Q: Which surface of the target does the binder cover?

A: Mostly a face of beta strands, with some adjoining loops, on single-stranded DNA-binding protein from Haemophilus. The binder is a helical miniprotein of 74 residues. All structures and effects on binding here are computed, and none is measured in a laboratory.

Q: The target sequence is: MARNTNTVILVGHLGSDPEIRQFQNGGQIATFNLAIGDDYRDKQGNTVKRTHWIPIVVHGNSADVARQYLQKGSKICVTGKLVQESWQDQNGNNRTALKVATQSFEMLDSKANNETQQPSKDKEKPDPLSAAAEQDGFDDDIPF

The starting binder, our first working design, is: QSEEERRMKAFESVAEELQREAIRKYGIDEEEAEQFKDMQMAIAKFLIREGDDMTAEEFRDMYITMMKGHFGIQ

Structure prediction before any mutation:
Amino acid sequence: MARNTNTVILVGHLGSDPEIRQFQNGGQIATFNLAIGDDYRDKQGNTVKRTHWIPIVVHGNSADVARQYLQKGSKICVTGKLVQESWQDQNGNNRTALKVATQSFEMLDSKANNETQQPSKDKEKPDPLSAAAEQDGFDDDIPF
Amino acid sequence: QSEEERRMKAFESVAEELQREAIRKYGIDEEEAEQFKDMQMAIAKFLIREGDDMTAEEFRDMYITMMKGHFGIQ
Repeated sequence: MARNTNTVILVGHLGSDPEIRQFQNGGQIATFNLAIGDDYRDKQGNTVKRTHWIPIVVHGNSADVARQYLQKGSKICVTGKLVQESWQDQNGNNRTALKVATQSFEMLDSKANNETQQPSKDKEKPDPLSAAAEQDGFDDDIPF
Repeated sequence: QSEEERRMKAFESVAEELQREAIRKYGIDEEEAEQFKDMQMAIAKFLIREGDDMTAEEFRDMYITMMKGHFGIQ
């Protein structure tokens, strides 16, 4: 079986509050679009605004942290992998799009994360900056 | 035609309608509206694969909410 390197690291801001889906078995998924700034200077020296939009999906414990702490405008760093999705449109044409399957994310803007703060019992909320670490750790046994 | 294919077709039909509305009602650039639709379809495909039971009506609501955030619409 082939397992090639597939890793992206993205810093950006949420375009909207995360959409949360919960399964009856207790599993959770969070989804949102991440805005990644890529401003550049044109040939006349003007700054041109450019933003790349990337769909992000998050499973499990990381999705619960996203539900609790993330909102529109939150700044995060996402580590994950690119995944291509495909479907047919109404005309029968194939469409494809890339999304990121999150391995972990880190919150980078604690002010934005705190603006919806609710005082909570503190013992149950670990450091939110540890939000998305994959519990398996790094798999040292990767046969290539 | 599988159940996943039927759900995806229903979602794509909703997304196409909302794409046209984004362009016509809100003046969103055609290329940007198409890109946004494709992003939402990728999310929808993922949710179906994971066993989510989202209805077409729920997909419409999710699409509209995310669209307004994405394009800064009141």

True or false: changing binder Glu50 to Val and Glu58 to Asp is predicted to loosen binding.

A: True, by a lot. Glu50, in helix 2, rests on target Ile29, and Glu58, in helix 3, forms a salt bridge with target Arg21. The variant has no reliable placement on the target, and the loss cannot be assigned to either change.

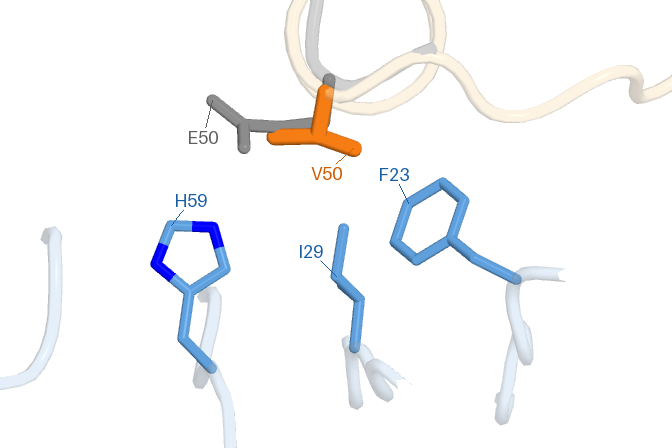
Glu50 to Val near target Phe23, Ile29 and His59, with the old side chain gray, the new one orange and target residues blue. Only one of the repeated predictions is pictured each time, with dashes for its possible hydrogen bonds; the text counts only contacts that most of the models share.

Q: Is Phe46 to His likely to make the binder stickier?

A: No, likely far less sticky. Phe46, in helix 2, lies against target Ile29, Val57, His59 and Lys99. With His, the binder's position becomes uncertain. A smaller, more polar ring probably suits this partly greasy patch poorly.

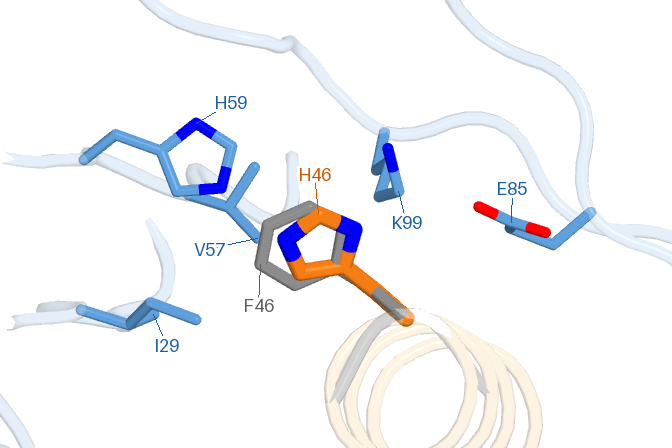
Phe46 to His beside target Ile29, Val57, His59 and Lys99.

Q: Does Asp52 to Glu bind more tightly or more loosely?

A: Much more loosely, in the prediction. Asp52, in the loop after helix 2, lies against target Arg21 and pairs with its charge. Glu keeps the salt bridge but loses the packing, and neighboring binder Asp53 loses its own bridge to Arg21. The extra carbon seems to upset the cluster.

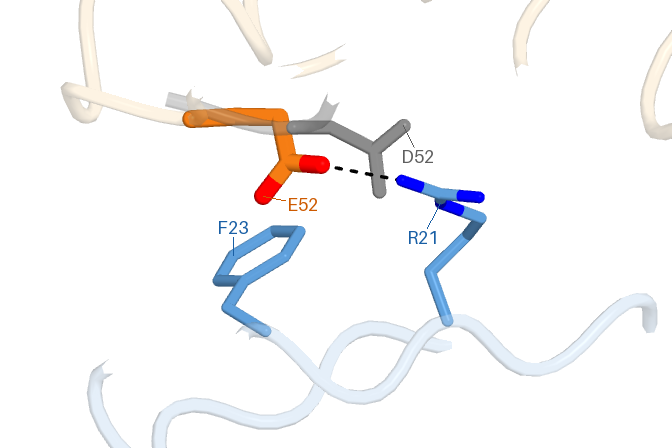
Asp52 to Glu beside target Arg21 and Phe23.

Q: True or false: Asp38 to Gln weakens predicted binding.

A: True, greatly. Asp38, in helix 2, sits against target Trp87 and bridges to Arg95. Neutral Gln only grazes Trp87, Thr96 and Ala97, and binder Glu34 also loses its bridge to Arg95. The negative charge probably helps organize this site.

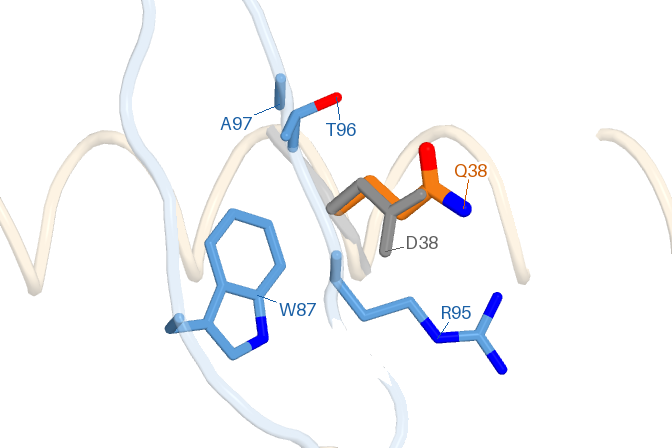
Asp38 to Gln among target Trp87, Arg95, Thr96 and Ala97.

Q: Should Gly69 to Tyr make the binder stickier?

A: No, it is expected to be far less sticky. Gly69, in helix 3, hydrogen-bonds through its backbone to target Lys72. Tyr yields no dependable complex, perhaps because such a close approach leaves little room for a side chain.

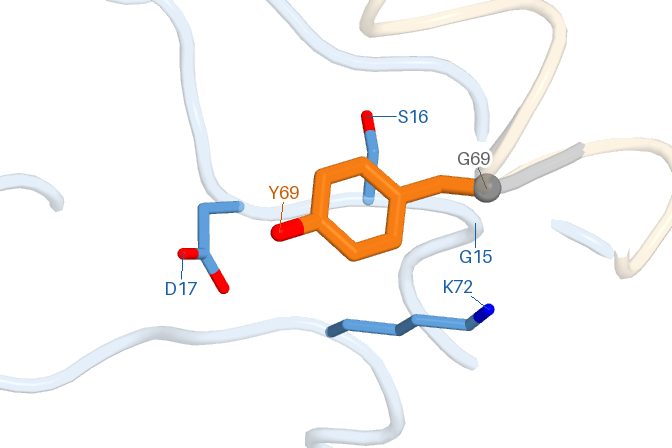
Gly69 to Tyr near target Gly15, Ser16, Asp17 and Lys72.

Q: Is Leu47 to Tyr tighter or looser than the working design?

A: Far looser, as modelled. Leu47, in helix 2, nestles against target Arg21 and Ile29. The Tyr variant finds no convincing fit, suggesting that this spot favors a compact, nonpolar side chain.

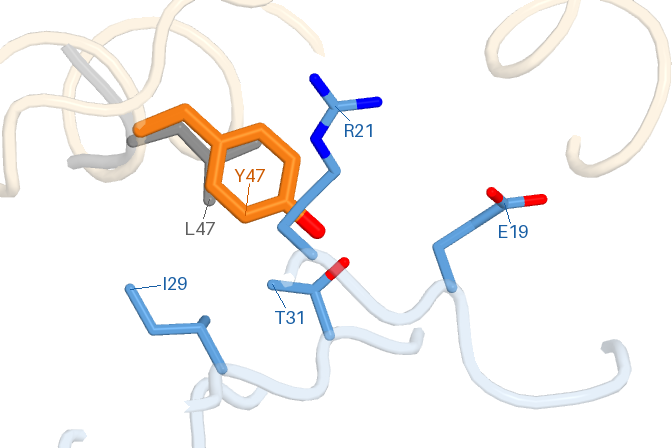
Leu47 to Tyr near target Glu19, Arg21, Ile29 and Thr31.

Q: True or false: Glu12 to Lys lowers the computed affinity.

A: True, sharply. Glu12, in helix 1, touches target Asp89 and hydrogen-bonds to Gln90, including its backbone. With Lys, the complex is poorly defined. Although a positive charge might seem to suit Asp89, Lys cannot accept hydrogen bonds as an acid does, which may matter more.

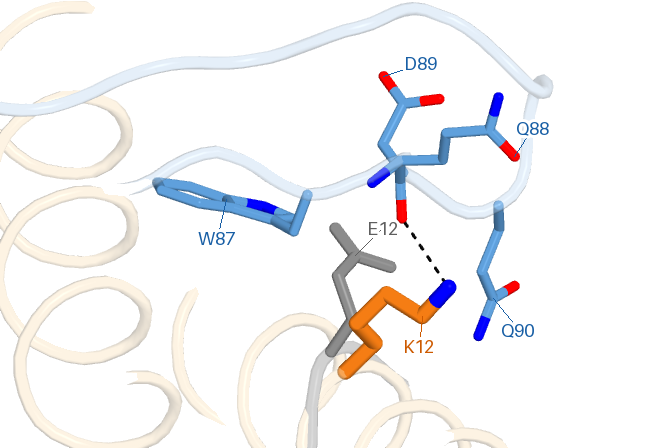
Glu12 to Lys beside target Trp87, Gln88, Asp89 and Gln90.

Q: Is Arg49 to Lys likely to add stickiness?

A: Yes, likely stickier. Arg49, in helix 2, bridges to target Glu85 but sits near the positive Lys99. Lys keeps the bridge without that close approach, which probably eases repulsion. This becomes the working design.

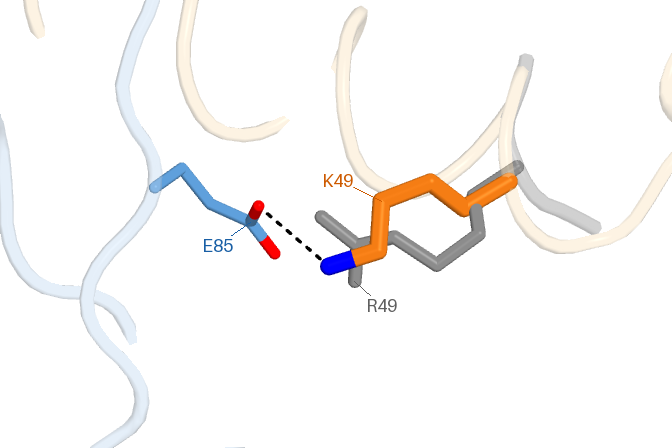
Arg49 to Lys beside target Glu85.

Q: Do Glu12 to Asp and Gly72 to Asn together tighten or loosen binding?

A: They tighten it, in the prediction. Asp12 still touches target Asp89, now with their like charges close, and keeps only the backbone hydrogen bond to Gln90. Binder Ser13 and Glu16 gain hydrogen bonds to Gln90, while Lys9 loses one. In the binder's tail, Gly72 scarcely reaches target Lys72, whereas Asn hydrogen-bonds to it. Neither change can be credited separately, and both enter the working design.

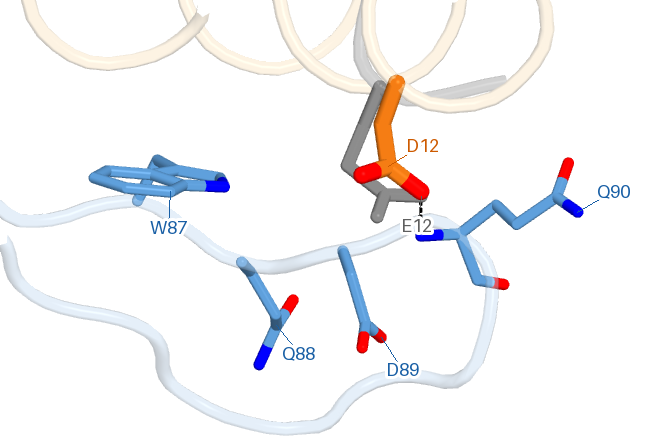
Glu12 to Asp beside target Trp87, Gln88, Asp89 and Gln90.

Q: True or false: Asp38 to Leu with Ala42 to Arg is predicted to bind less tightly.

A: True, much less tightly, with no trustworthy placement. Leu cannot reproduce Asp38's bridge to target Arg95. Ala42, one turn along helix 2, fits against target Glu85, where Arg offers an opposite charge but may be too bulky. Either change could be responsible.

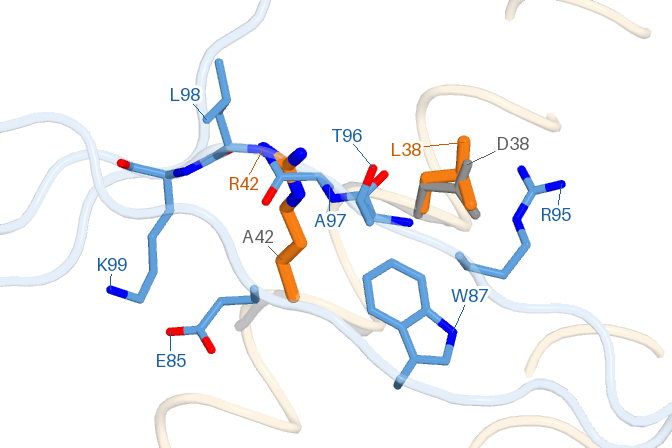
Asp38 to Leu and Ala42 to Arg near target Glu85, Trp87, Arg95 and Lys99.

Q: Would Phe36 to Asn with Met54 to Gln be stickier?

A: No, likely far less sticky. Phe36, in helix 2, only brushes target Asn33, while Met54, in the following loop, leans on target Arg21. The variant has no clear binding position. Both changes make nonpolar residues polar, so the binder's own packing may suffer too.

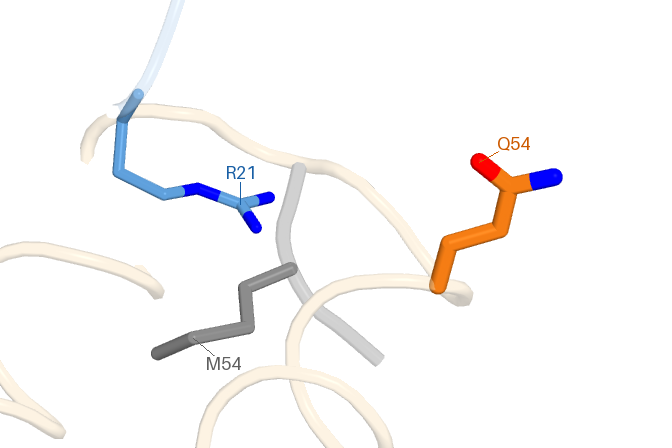
Met54 to Gln beside target Arg21.

Q: Which way does binding move with Ser13 to Ala and Phe46 to His?

A: It is predicted to be much looser, and the binder's placement is unresolved. Ala lacks the hydroxyl with which Ser13, in helix 1, can hydrogen-bond to target Gln90, and His replaces the phenyl ring against target Ile29 and Val57. His46 alone already fares badly, so this says little about Ser13.

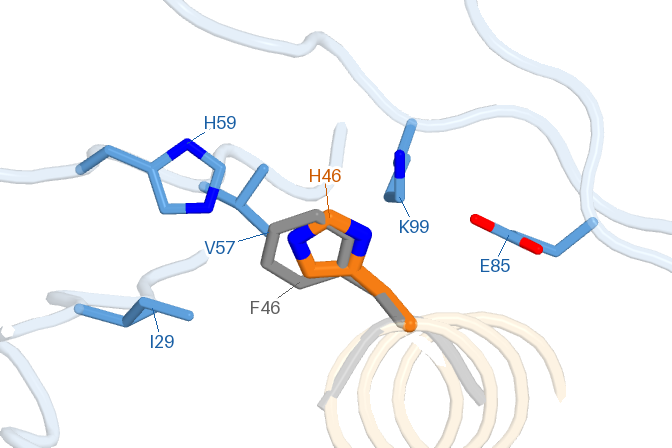
Phe46 to His among target Ile29, Val57, His59, Glu85 and Lys99.

Q: True or false: Glu50 to Asn reduces modelled affinity.

A: True, substantially. In the current working design, Glu50 lies against target Phe23 and Ile29 and hydrogen-bonds to His59. Asn gives no credible complex. Like Val earlier, it is shorter and uncharged, so reach or charge may be what is missing.

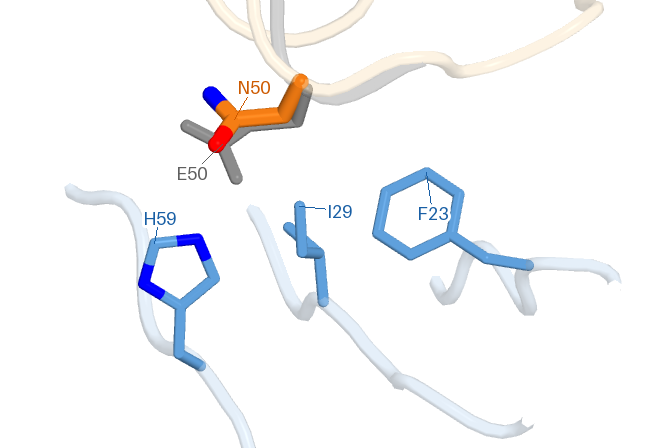
Glu50 to Asn near target Phe23, Ile29 and His59.

Q: Is Leu47 to Glu likely to be stickier?

A: No, likely far less sticky. An acid might pair with target Arg21, but Leu47 also covers the nonpolar Ile29, and the variant settles into no reliable position. Together with Tyr, this suggests a need for Leu's shape and greasiness.

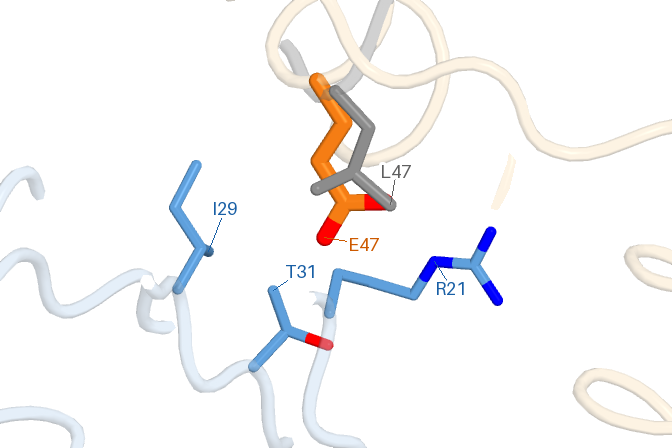
Leu47 to Glu near target Arg21, Ile29 and Thr31.

Q: Does Thr65 to Arg bind more tightly or more loosely?

A: More tightly, as computed. Thr65, in helix 3, makes only slight contact with target Ser16. The longer, positive Arg reaches target Glu19 and forms a salt bridge. That apparently outweighs losses at target Gln90, namely binder Ser13's hydrogen bond and Glu16's packing. Arg65 joins the working design.

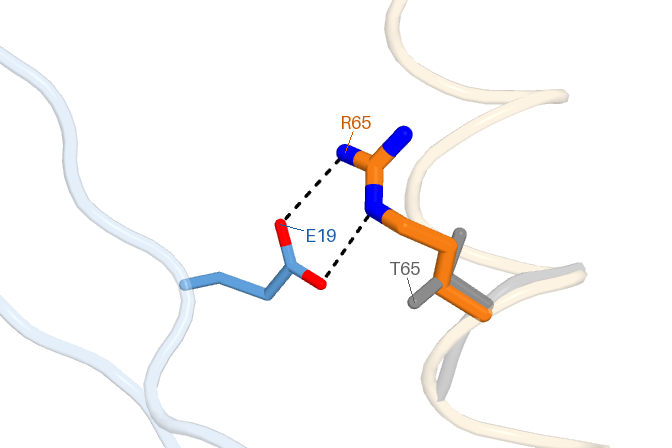
Thr65 to Arg beside target Glu19.

Q: True or false: Glu58 to Val with Gly69 to Leu weakens predicted binding.

A: True, severely, leaving the binder's position in doubt. Val cannot form Glu58's bridge to target Arg21, and Leu adds bulk where Gly69's backbone meets target Lys72. Both are plausible causes, and the pair does not separate them.

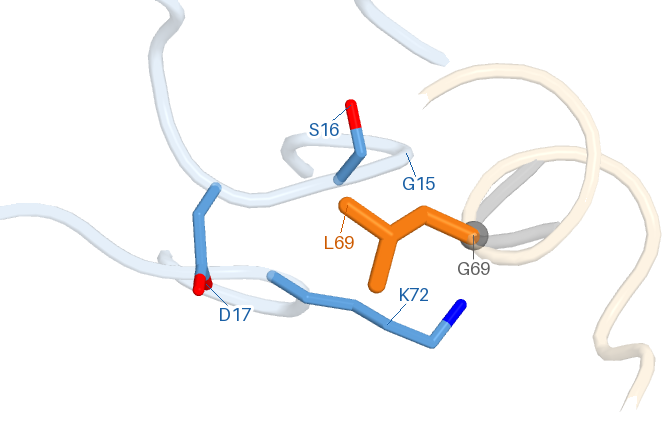
Gly69 to Leu near target Gly15, Ser16, Asp17 and Lys72.

Q: Is Glu58 to Met likely to make the binder stickier?

A: No, likely far less sticky. Met has similar length but no charge, and the salt bridge to target Arg21 gives way to a glancing contact. This single change points to the charge, while the earlier pair containing Asp58 leaves open whether length matters too.

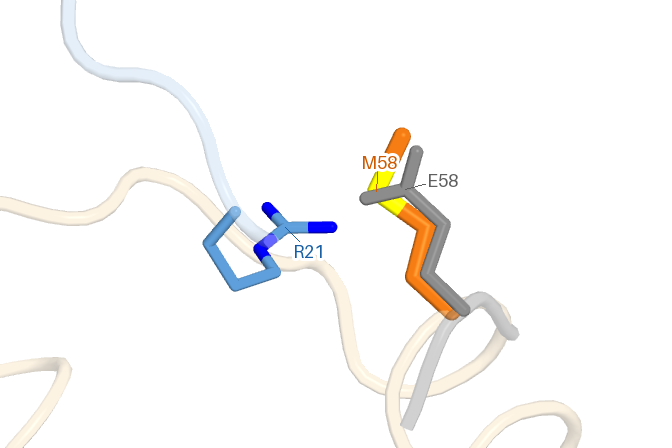
Glu58 to Met beside target Arg21.

Q: Which design is best overall?

A: The one carrying Glu12 to Asp, Arg49 to Lys, Thr65 to Arg and Gly72 to Asn. It is predicted to bind far better than the start, with a confidently modelled interface.

Its sequence is: QSEEERRMKAFDSVAEELQREAIRKYGIDEEEAEQFKDMQMAIAKFLIKEGDDMTAEEFRDMYIRMMKGHFNIQ

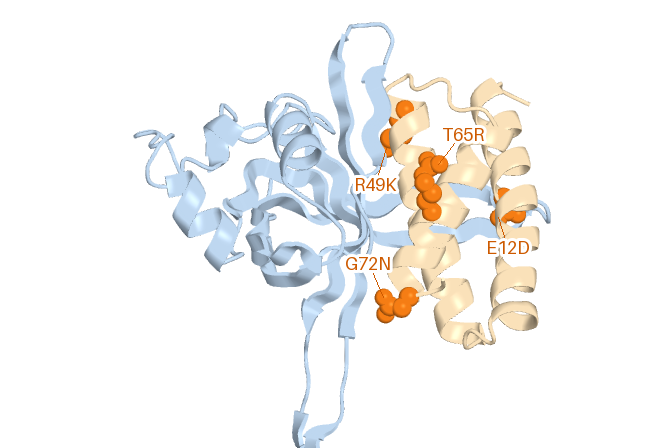
The whole final complex, with the target pale blue, the binder pale orange and side chains that differ from the start as orange spheres.

Q: What does this target want from a binder?

A: The predictions favor a nonpolar center on helix 2, with Phe46 against target Ile29 and Val57, and Leu47 against Ile29 and Arg21. Binder Met39 and Ile43 extend that packing over target Pro55, though neither is varied here.

Around this center, they favor matched charges: binder Asp52, Asp53 and Glu58 at target Arg21, Glu34 and Asp38 at Arg95, Lys49 at Glu85, and Arg65 at Glu19. Binder Glu50 suits target His59, and Asp12 and Asn72, supported only as a pair, supply hydrogen bonds at the edges.

They disfavor neutral replacements at binder positions 38, 50 and 58, more polar ones at 46 and 47, bulk at 69 and Lys at 12. Even keeping the charge is no guarantee, as Asp52 to Glu shows, so side-chain length deserves equal attention.